Q: The target is a region of virulence-associated protein D from Peptoniphilus: MYAIVLDLNFEILKNHFEDPHKIAFDEISHELNKFAFEKTTGNIFIHRLEKDGLKDLYRAINRLSTIPWLKDSIRELRAFKIEDWSNFTSIIKES

The starting nanobody, numbered sequentially along its chain, is: QVQLQESGGGLVQPGGSLRLSCAASGSMKDMDLVGWYRQAPGKQRELVAAININGDTTYADSVKGRFTISRDNAKNTVYLQMNSLKPEDTAVYYCTAISLSPLDFYWGQGTQVTVSS

A model of the two together, with the target as the first chain:
Amino acid sequence: MYAIVLDLNFEILKNHFEDPHKIAFDEISHELNKFAFEKTTGNIFIHRLEKDGLKDLYRAINRLSTIPWLKDSIRELRAFKIEDWSNFTSIIKES
Amino acid sequence: QVQLQESGGGLVQPGGSLRLSCAASGSMKDMDLVGWYRQAPGKQRELVAAININGDTTYADSVKGRFTISRDNAKNTVYLQMNSLKPEDTAVYYCTAISLSPLDFYWGQGTQVTVSS
């Protein structure tokens, strides 16, 4: 699985959006969903499909690179390969 | 700033081979991902092959097993070895590169590959 981590500059986002956290990430989620990247908790987008992870990553980054307000607002954009993804929420809450 | 220059395109018979090269200004090792797109007449551009900094590769289903992408960081060059070429491989081939910080996507000028009898 591949993941995208996107860190945005909040002060720059204010210049583009009235409610910058919600609107900016909604726009990014809309674009990344086209390439099977789904937002998780926080600023992480996960490609959960077993096939085409690197292919979809390449195409997703190509698309994001054409969005001027996003380029202005990026503090950091990272991509990395995840071997496993685990959710321990229910285990912790049931304890 | 990175500039990409393709070479190695041309006319080839079905079943033949070509090797595309892409020379980059600056260091290719600074690019997080490098790859090749192609555009056939009347079609949208499609990703053909890509390779990341760790050497992981991906290919379009239509070229898997026939095409091989590689990179030589010392020569600032990316290669696409194309074997068992078919008429449907006829397209303009673009070298591409991705930088993530800052976010940039670079395109070469393109090189024509024509597979015809």

A: All structures and outcomes here are computed, with none measured by experiment.

Q: The binder's Val34 in CDR1 grazes the target's Tyr58, and Asp56 in CDR2 grazes target Tyr2, Leu54 and Lys81. Would V34G with D56G loosen the predicted grip?

A: Yes, greatly. No reliable binding pose emerges. Two glycines may leave the loops too flexible, though neither change is tested alone.

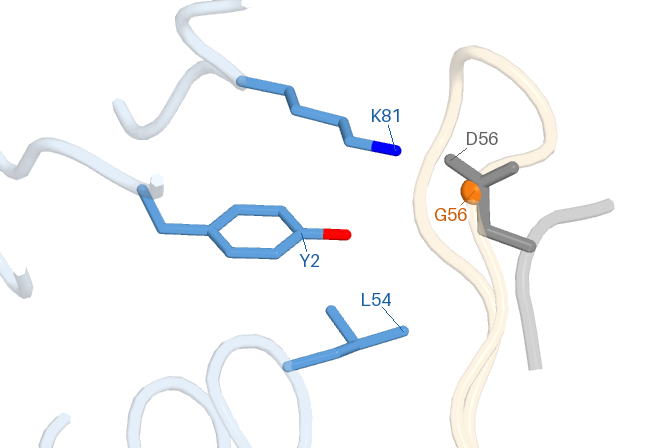
D56G near Tyr2, Leu54 and Lys81, with the old side chain gray, the new orange and target residues blue. Throughout, dashed lines are the polar contacts of just the one model drawn; the text counts only contacts that most of the models share.

Q: Thr58 in CDR2 rests against target Leu54 and Lys55. Is T58A predicted to bind worse than the best design so far?

A: No, about equally, so threonine stays. Alanine reaches the same residues, although binder Tyr59 loses its backbone hydrogen bond to Lys55. A small side chain apparently suffices.

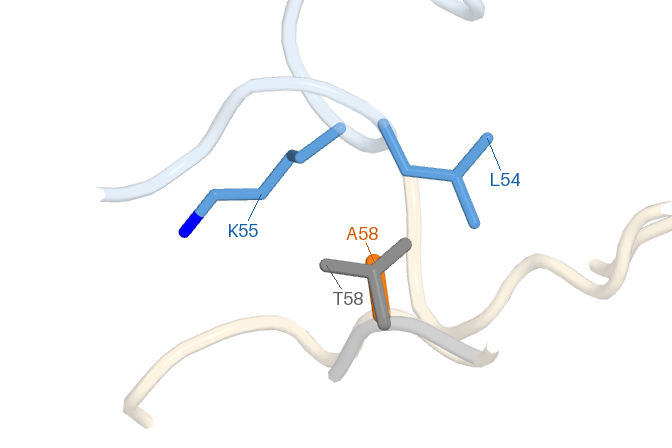
T58A beside target Leu54 and Lys55.

Q: Leu33 in CDR1 lies against target Leu57 and Tyr58. Is L33I a predicted gain in affinity?

A: No, it reduces affinity, and the pose becomes uncertain. Isoleucine is just as hydrophobic, but branching next to the backbone may suit this spot poorly.

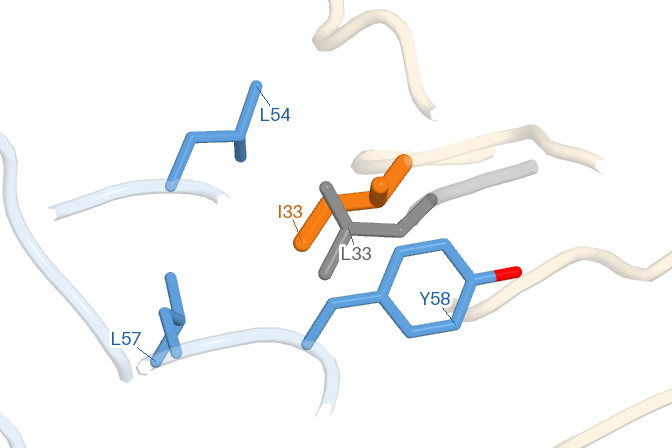
L33I with target Leu54, Leu57 and Tyr58.

Q: In CDR3, Ile98 contacts target Tyr58 and Ile61, while Pro102 has no consistent partner. I98V with P102R: predicted gain, loss or wash?

A: Gain, and both carry forward. Valine keeps those contacts, and arginine only skims target Lys71. Binder Leu103 trades target Leu77 for Leu70, and binder Phe105 picks up Ile61. The loop may settle better, but neither change can be credited alone.

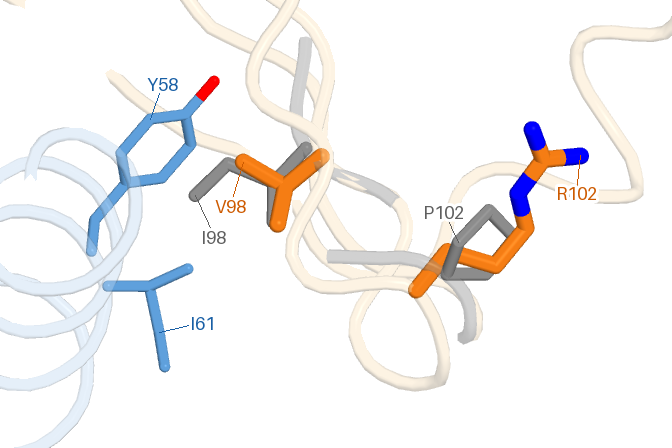
I98V and P102R, with target Tyr58 and Ile61.

Q: The backbone of Gly35 in CDR1 hydrogen-bonds to target Tyr58, and Phe105 in CDR3 sits against target Tyr58, Ile61 and Asn62. Does G35Q with F105G sacrifice predicted binding strength?

A: Yes, heavily, leaving no trustworthy pose. Glutamine could crowd Tyr58, while glycine removes a ring that covered the target helix.

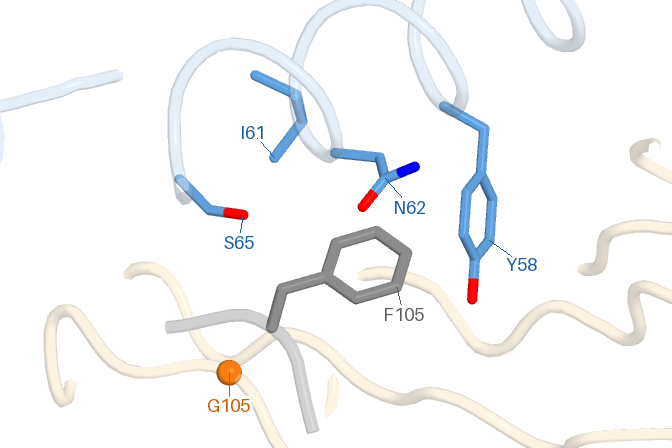
F105G overlaid on the earlier design's pose, with target Tyr58, Ile61, Asn62 and Ser65.

Q: Would G35I alone, at that same backbone contact with target Tyr58, be worth keeping for predicted binding?

A: No, binding declines sharply and the pose is unresolved. Glycine probably leaves room for the tyrosine that bulkier residues would fill.

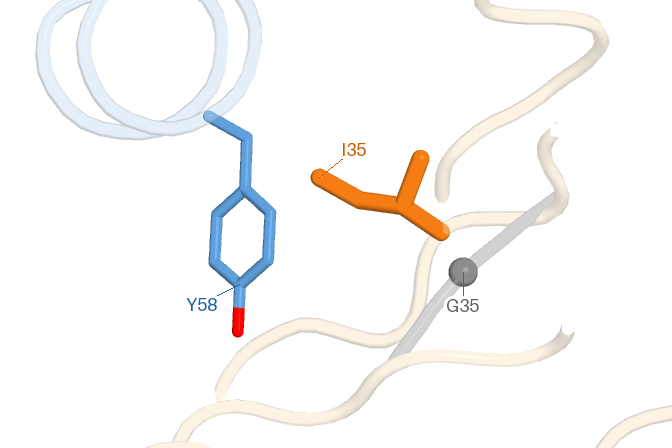
G35I beside target Tyr58.

Q: In CDR3, Arg102 skims target Lys71, and Phe105 covers target Tyr58, Ile61 and Asn62. Would R102E with F105L weaken the modelled grip?

A: Yes, severely, with no dependable pose. Leucine may not replace the flat ring, but the charge reversal could also contribute.

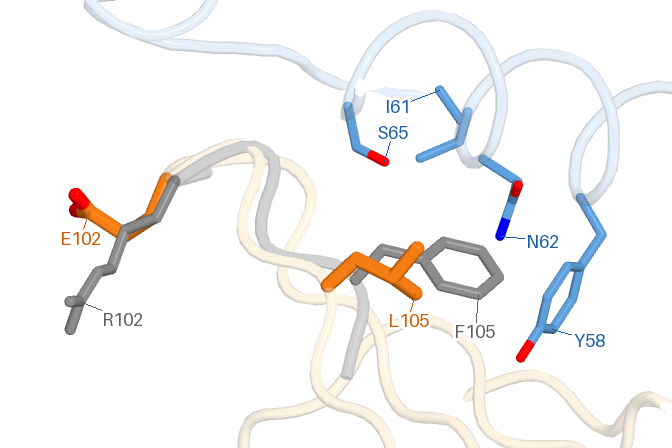
F105L and R102E, with target Tyr58, Ile61, Asn62 and Ser65.

Q: Thr57 in CDR2 only brushes target Leu54. Is T57H expected to bind worse than the best design so far?

A: No, it is roughly equivalent and is not adopted. Histidine is equally marginal against Leu54, suggesting this position contributes little.

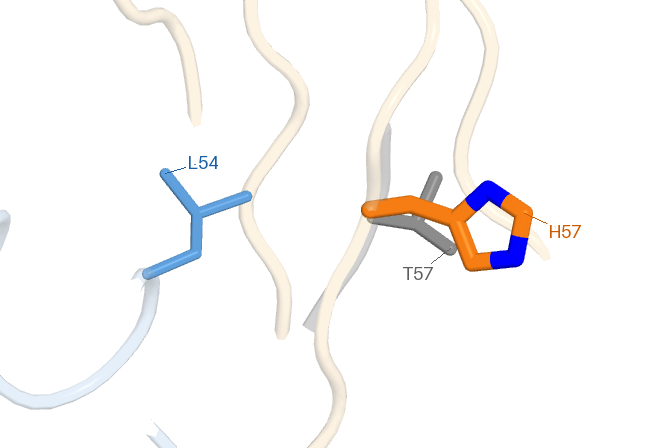
T57H near target Leu54.

Q: Returning to binder Thr58, against target Leu54 and Lys55, does T58L raise predicted affinity?

A: No, it lowers it greatly. Leucine keeps both contacts, but binder Tyr59 loses its bond to Lys55. Binder Asp61 also loses its salt bridge to Lys55, along with an unfavorable approach to target Asp52. Alanine shed the Tyr59 bond harmlessly, so bulk disturbing the neighborhood is the likelier explanation.

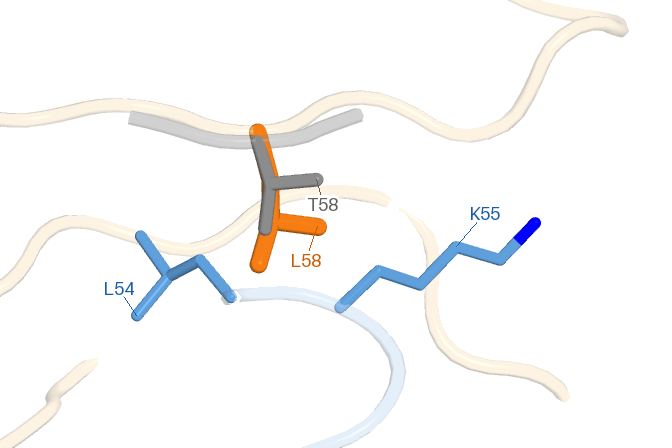
T58L beside target Leu54 and Lys55.

Q: In CDR3, Ala97 grazes target Tyr58, and Leu103 nestles among target Leu64, Ser65, Leu70, Lys71 and Ile74. A97L with L103K: gain, loss or wash in the predictions?

A: A large loss, with no credible pose. Lysine brings charge to a largely hydrophobic patch beside Lys71, and the bulkier residue 97 may also interfere.

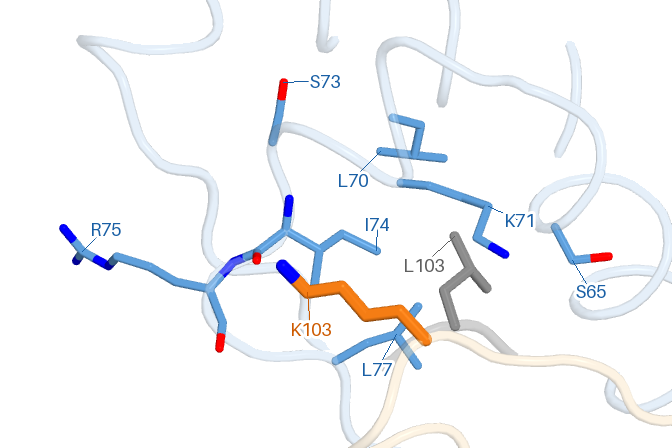
L103K overlaid on the earlier design's pose, near target Ser65, Leu70, Lys71, Ile74 and Leu77.

Q: Binder Leu33 meets target Leu57 and Tyr58. Does L33E cost predicted binding strength?

A: Yes, a great deal, and no convincing pose remains. A carboxylate is probably costly to bury against these hydrophobic side chains.

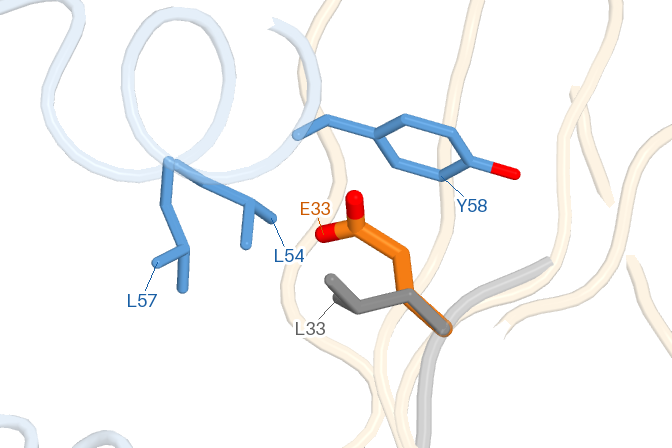
L33E overlaid on the earlier design's pose, with target Leu54, Leu57 and Tyr58.

Q: In CDR2, Ala50 touches target Tyr58, and Tyr59 hydrogen-bonds through its backbone to target Lys55. Would A50I with Y59K be worth adopting?

A: No, predicted binding falls steeply and the pose is uncertain. Isoleucine may crowd Tyr58, or the new lysine may repel Lys55.

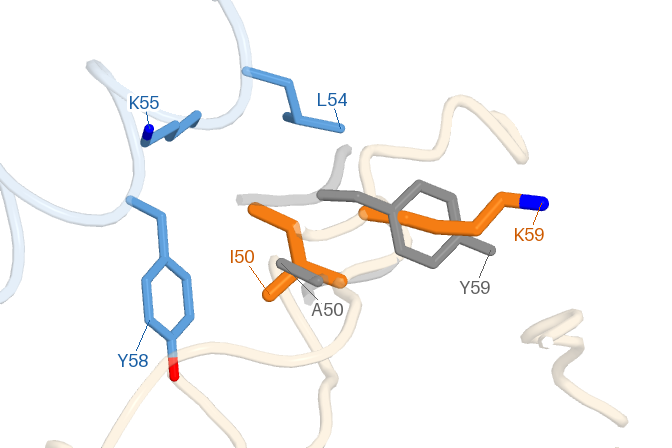
A50I and Y59K, with target Leu54, Lys55 and Tyr58.

Q: In CDR3, Thr96 rests on target Tyr58 and hydrogen-bonds to it through backbone and side chain, while Asp104 forms a salt bridge with target Lys71. Would T96V with D104W lose grip in the predictions?

A: Yes, drastically, without a reliable pose. Valine mimics threonine's shape but lacks its hydroxyl, and tryptophan cannot form the salt bridge. Either could explain the drop.

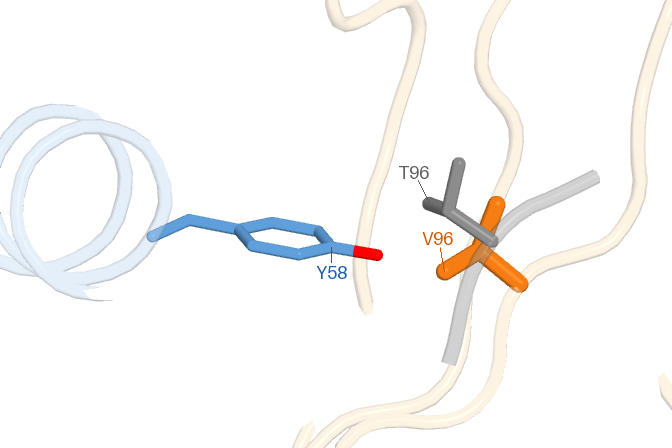
T96V beside target Tyr58.

Q: Binder Ala97 skims target Tyr58, and Leu103 fills the patch around target Leu64, Leu70 and Ile74. Is A97F with L103A predicted to trail the best design so far?

A: Yes, by far. Phenylalanine still only skims Tyr58, alanine holds no lasting contact, and binder Leu100 loses target Leu77. Emptying the patch is a plausible cause, though both variants at 103 also enlarge residue 97.

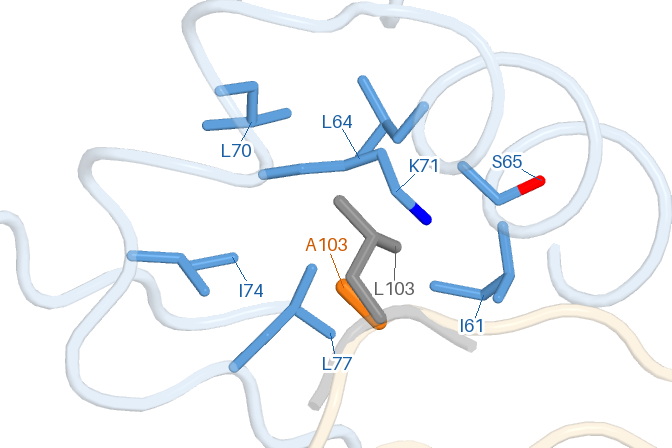
L103A with target Ile61, Leu64, Ser65, Leu70, Lys71, Ile74 and Leu77.

Q: Binder Thr96 hydrogen-bonds to target Tyr58, and Phe105 lies on target Tyr58, Ile61 and Asn62. Does T96I with F105Y improve computed affinity?

A: No, it drops sharply, and the pose is unresolved. Position 96 again loses its hydroxyl, while 105 gains one that may not fit. Their effects cannot be separated.

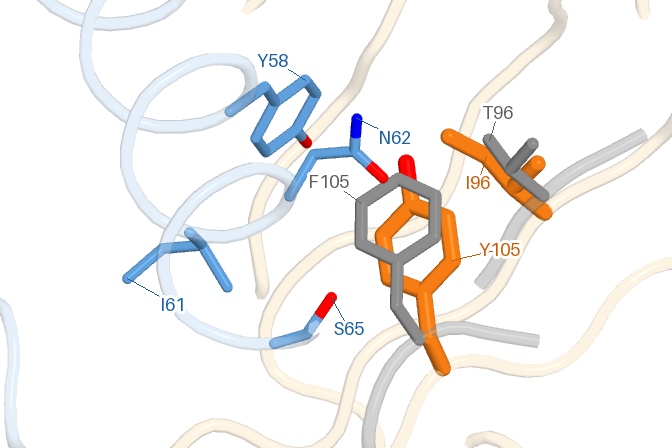
F105Y and T96I, with target Tyr58, Ile61, Asn62 and Ser65.

Q: Ser101 in CDR3 brushes target Ile74 and Leu77. S101R: predicted gain, loss or wash?

A: Gain, and it carries forward. Arginine lies against target Glu76, its backbone hydrogen-bonds to the backbone of Leu77, and binder Leu103 adds contact with target Ile61. A long, positive side chain beside glutamate plausibly helps hold the loop along this strand.

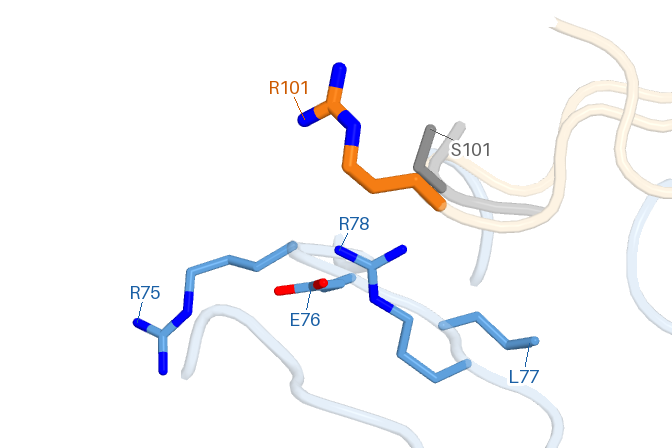
S101R with target Arg75, Glu76, Leu77 and Arg78.

Q: Binder Phe105 covers target Tyr58, Ile61 and Asn62. Does F105H alone give up predicted strength?

A: Yes, substantially, and no dependable pose is found. Histidine is aromatic but smaller and more polar. This site seems to need phenylalanine's size and nonpolar ring, consistent with the other variants at 105.

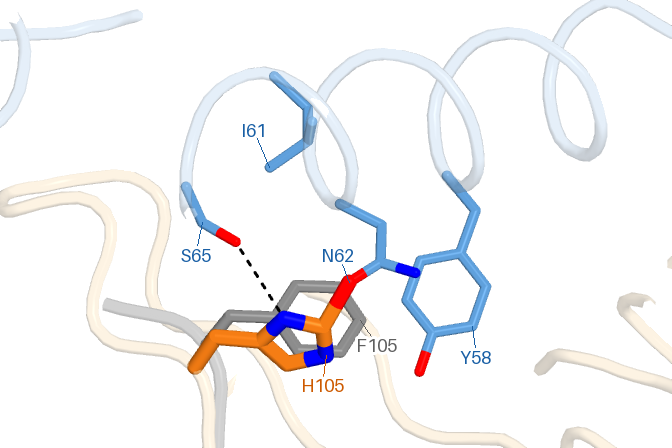
F105H with target Tyr58, Ile61, Asn62 and Ser65.

Q: At this point Leu33 in CDR1 contacts only target Tyr58, and Asn52 in CDR2 grazes target Tyr2 and Leu54. Would L33M with N52T be worth keeping?

A: Yes, predicted binding improves, and both are kept. Methionine reaches target Leu57 as well as Tyr58, threonine settles against Leu54, and binder Asp56 gains a hydrogen bond to Tyr2. A flexible, uncharged chain may fit where isoleucine and glutamate do not, though threonine could equally account for the gain.

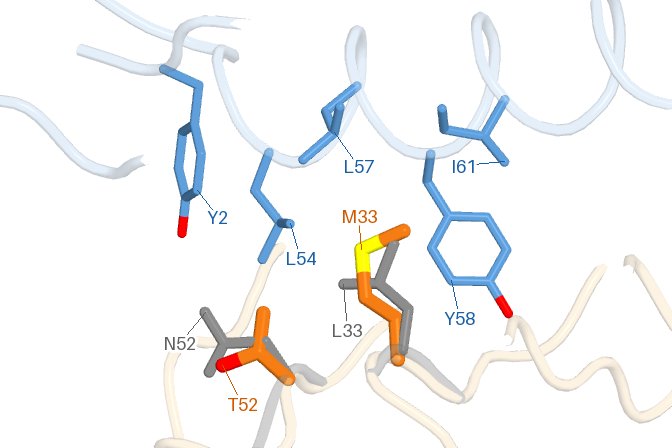
L33M and N52T, with target Tyr2, Leu54, Leu57, Tyr58 and Ile61.

Q: Which design is best overall?

A: The one combining L33M, N52T, I98V, S101R and P102R, which has a confidently modelled interface and is predicted to bind far better than the start.

Its sequence is: QVQLQESGGGLVQPGGSLRLSCAASGSMKDMDMVGWYRQAPGKQRELVAAITINGDTTYADSVKGRFTISRDNAKNTVYLQMNSLKPEDTAVYYCTAVSLRRLDFYWGQGTQVTVSS

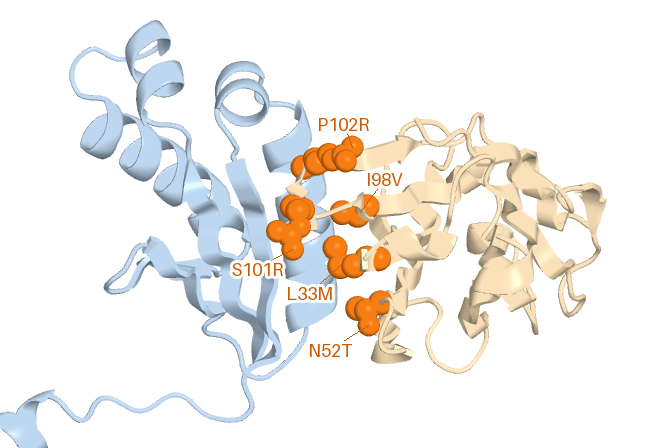
The final complex, with the target pale blue, the binder pale orange and changed side chains as orange spheres.

Q: What does this target want from a binder?

A: The predictions favor a close fit around the target's helical Tyr58. Binder Gly35 and Ala50 appear to leave it room, Thr96 supplies hydrogen bonds, and Met33, Val98, Phe105 and framework Tyr37 and Leu47 surround it. Nearby, hydrophobic Leu100 and Leu103 cover the patch containing target Ile61, Leu64, Leu70 and Leu77, while binder Thr52 and a small residue at 58 suit target Leu54.

Around the rim, they favor complementary charge: binder Arg101 beside target Glu76, and binder Asp56, Asp61 and Asp104 paired with target Lys81, Lys55 and Lys71, respectively.

They disfavor bulk at binder positions 35 and 58, isoleucine or glutamate at 33, and replacing Phe105. On evidence from paired changes only, they also argue against enlarging Ala50 or Ala97, removing the Thr96 hydroxyl or the Asp104 charge, putting glycines at 34 and 56, and shrinking or charging Leu103.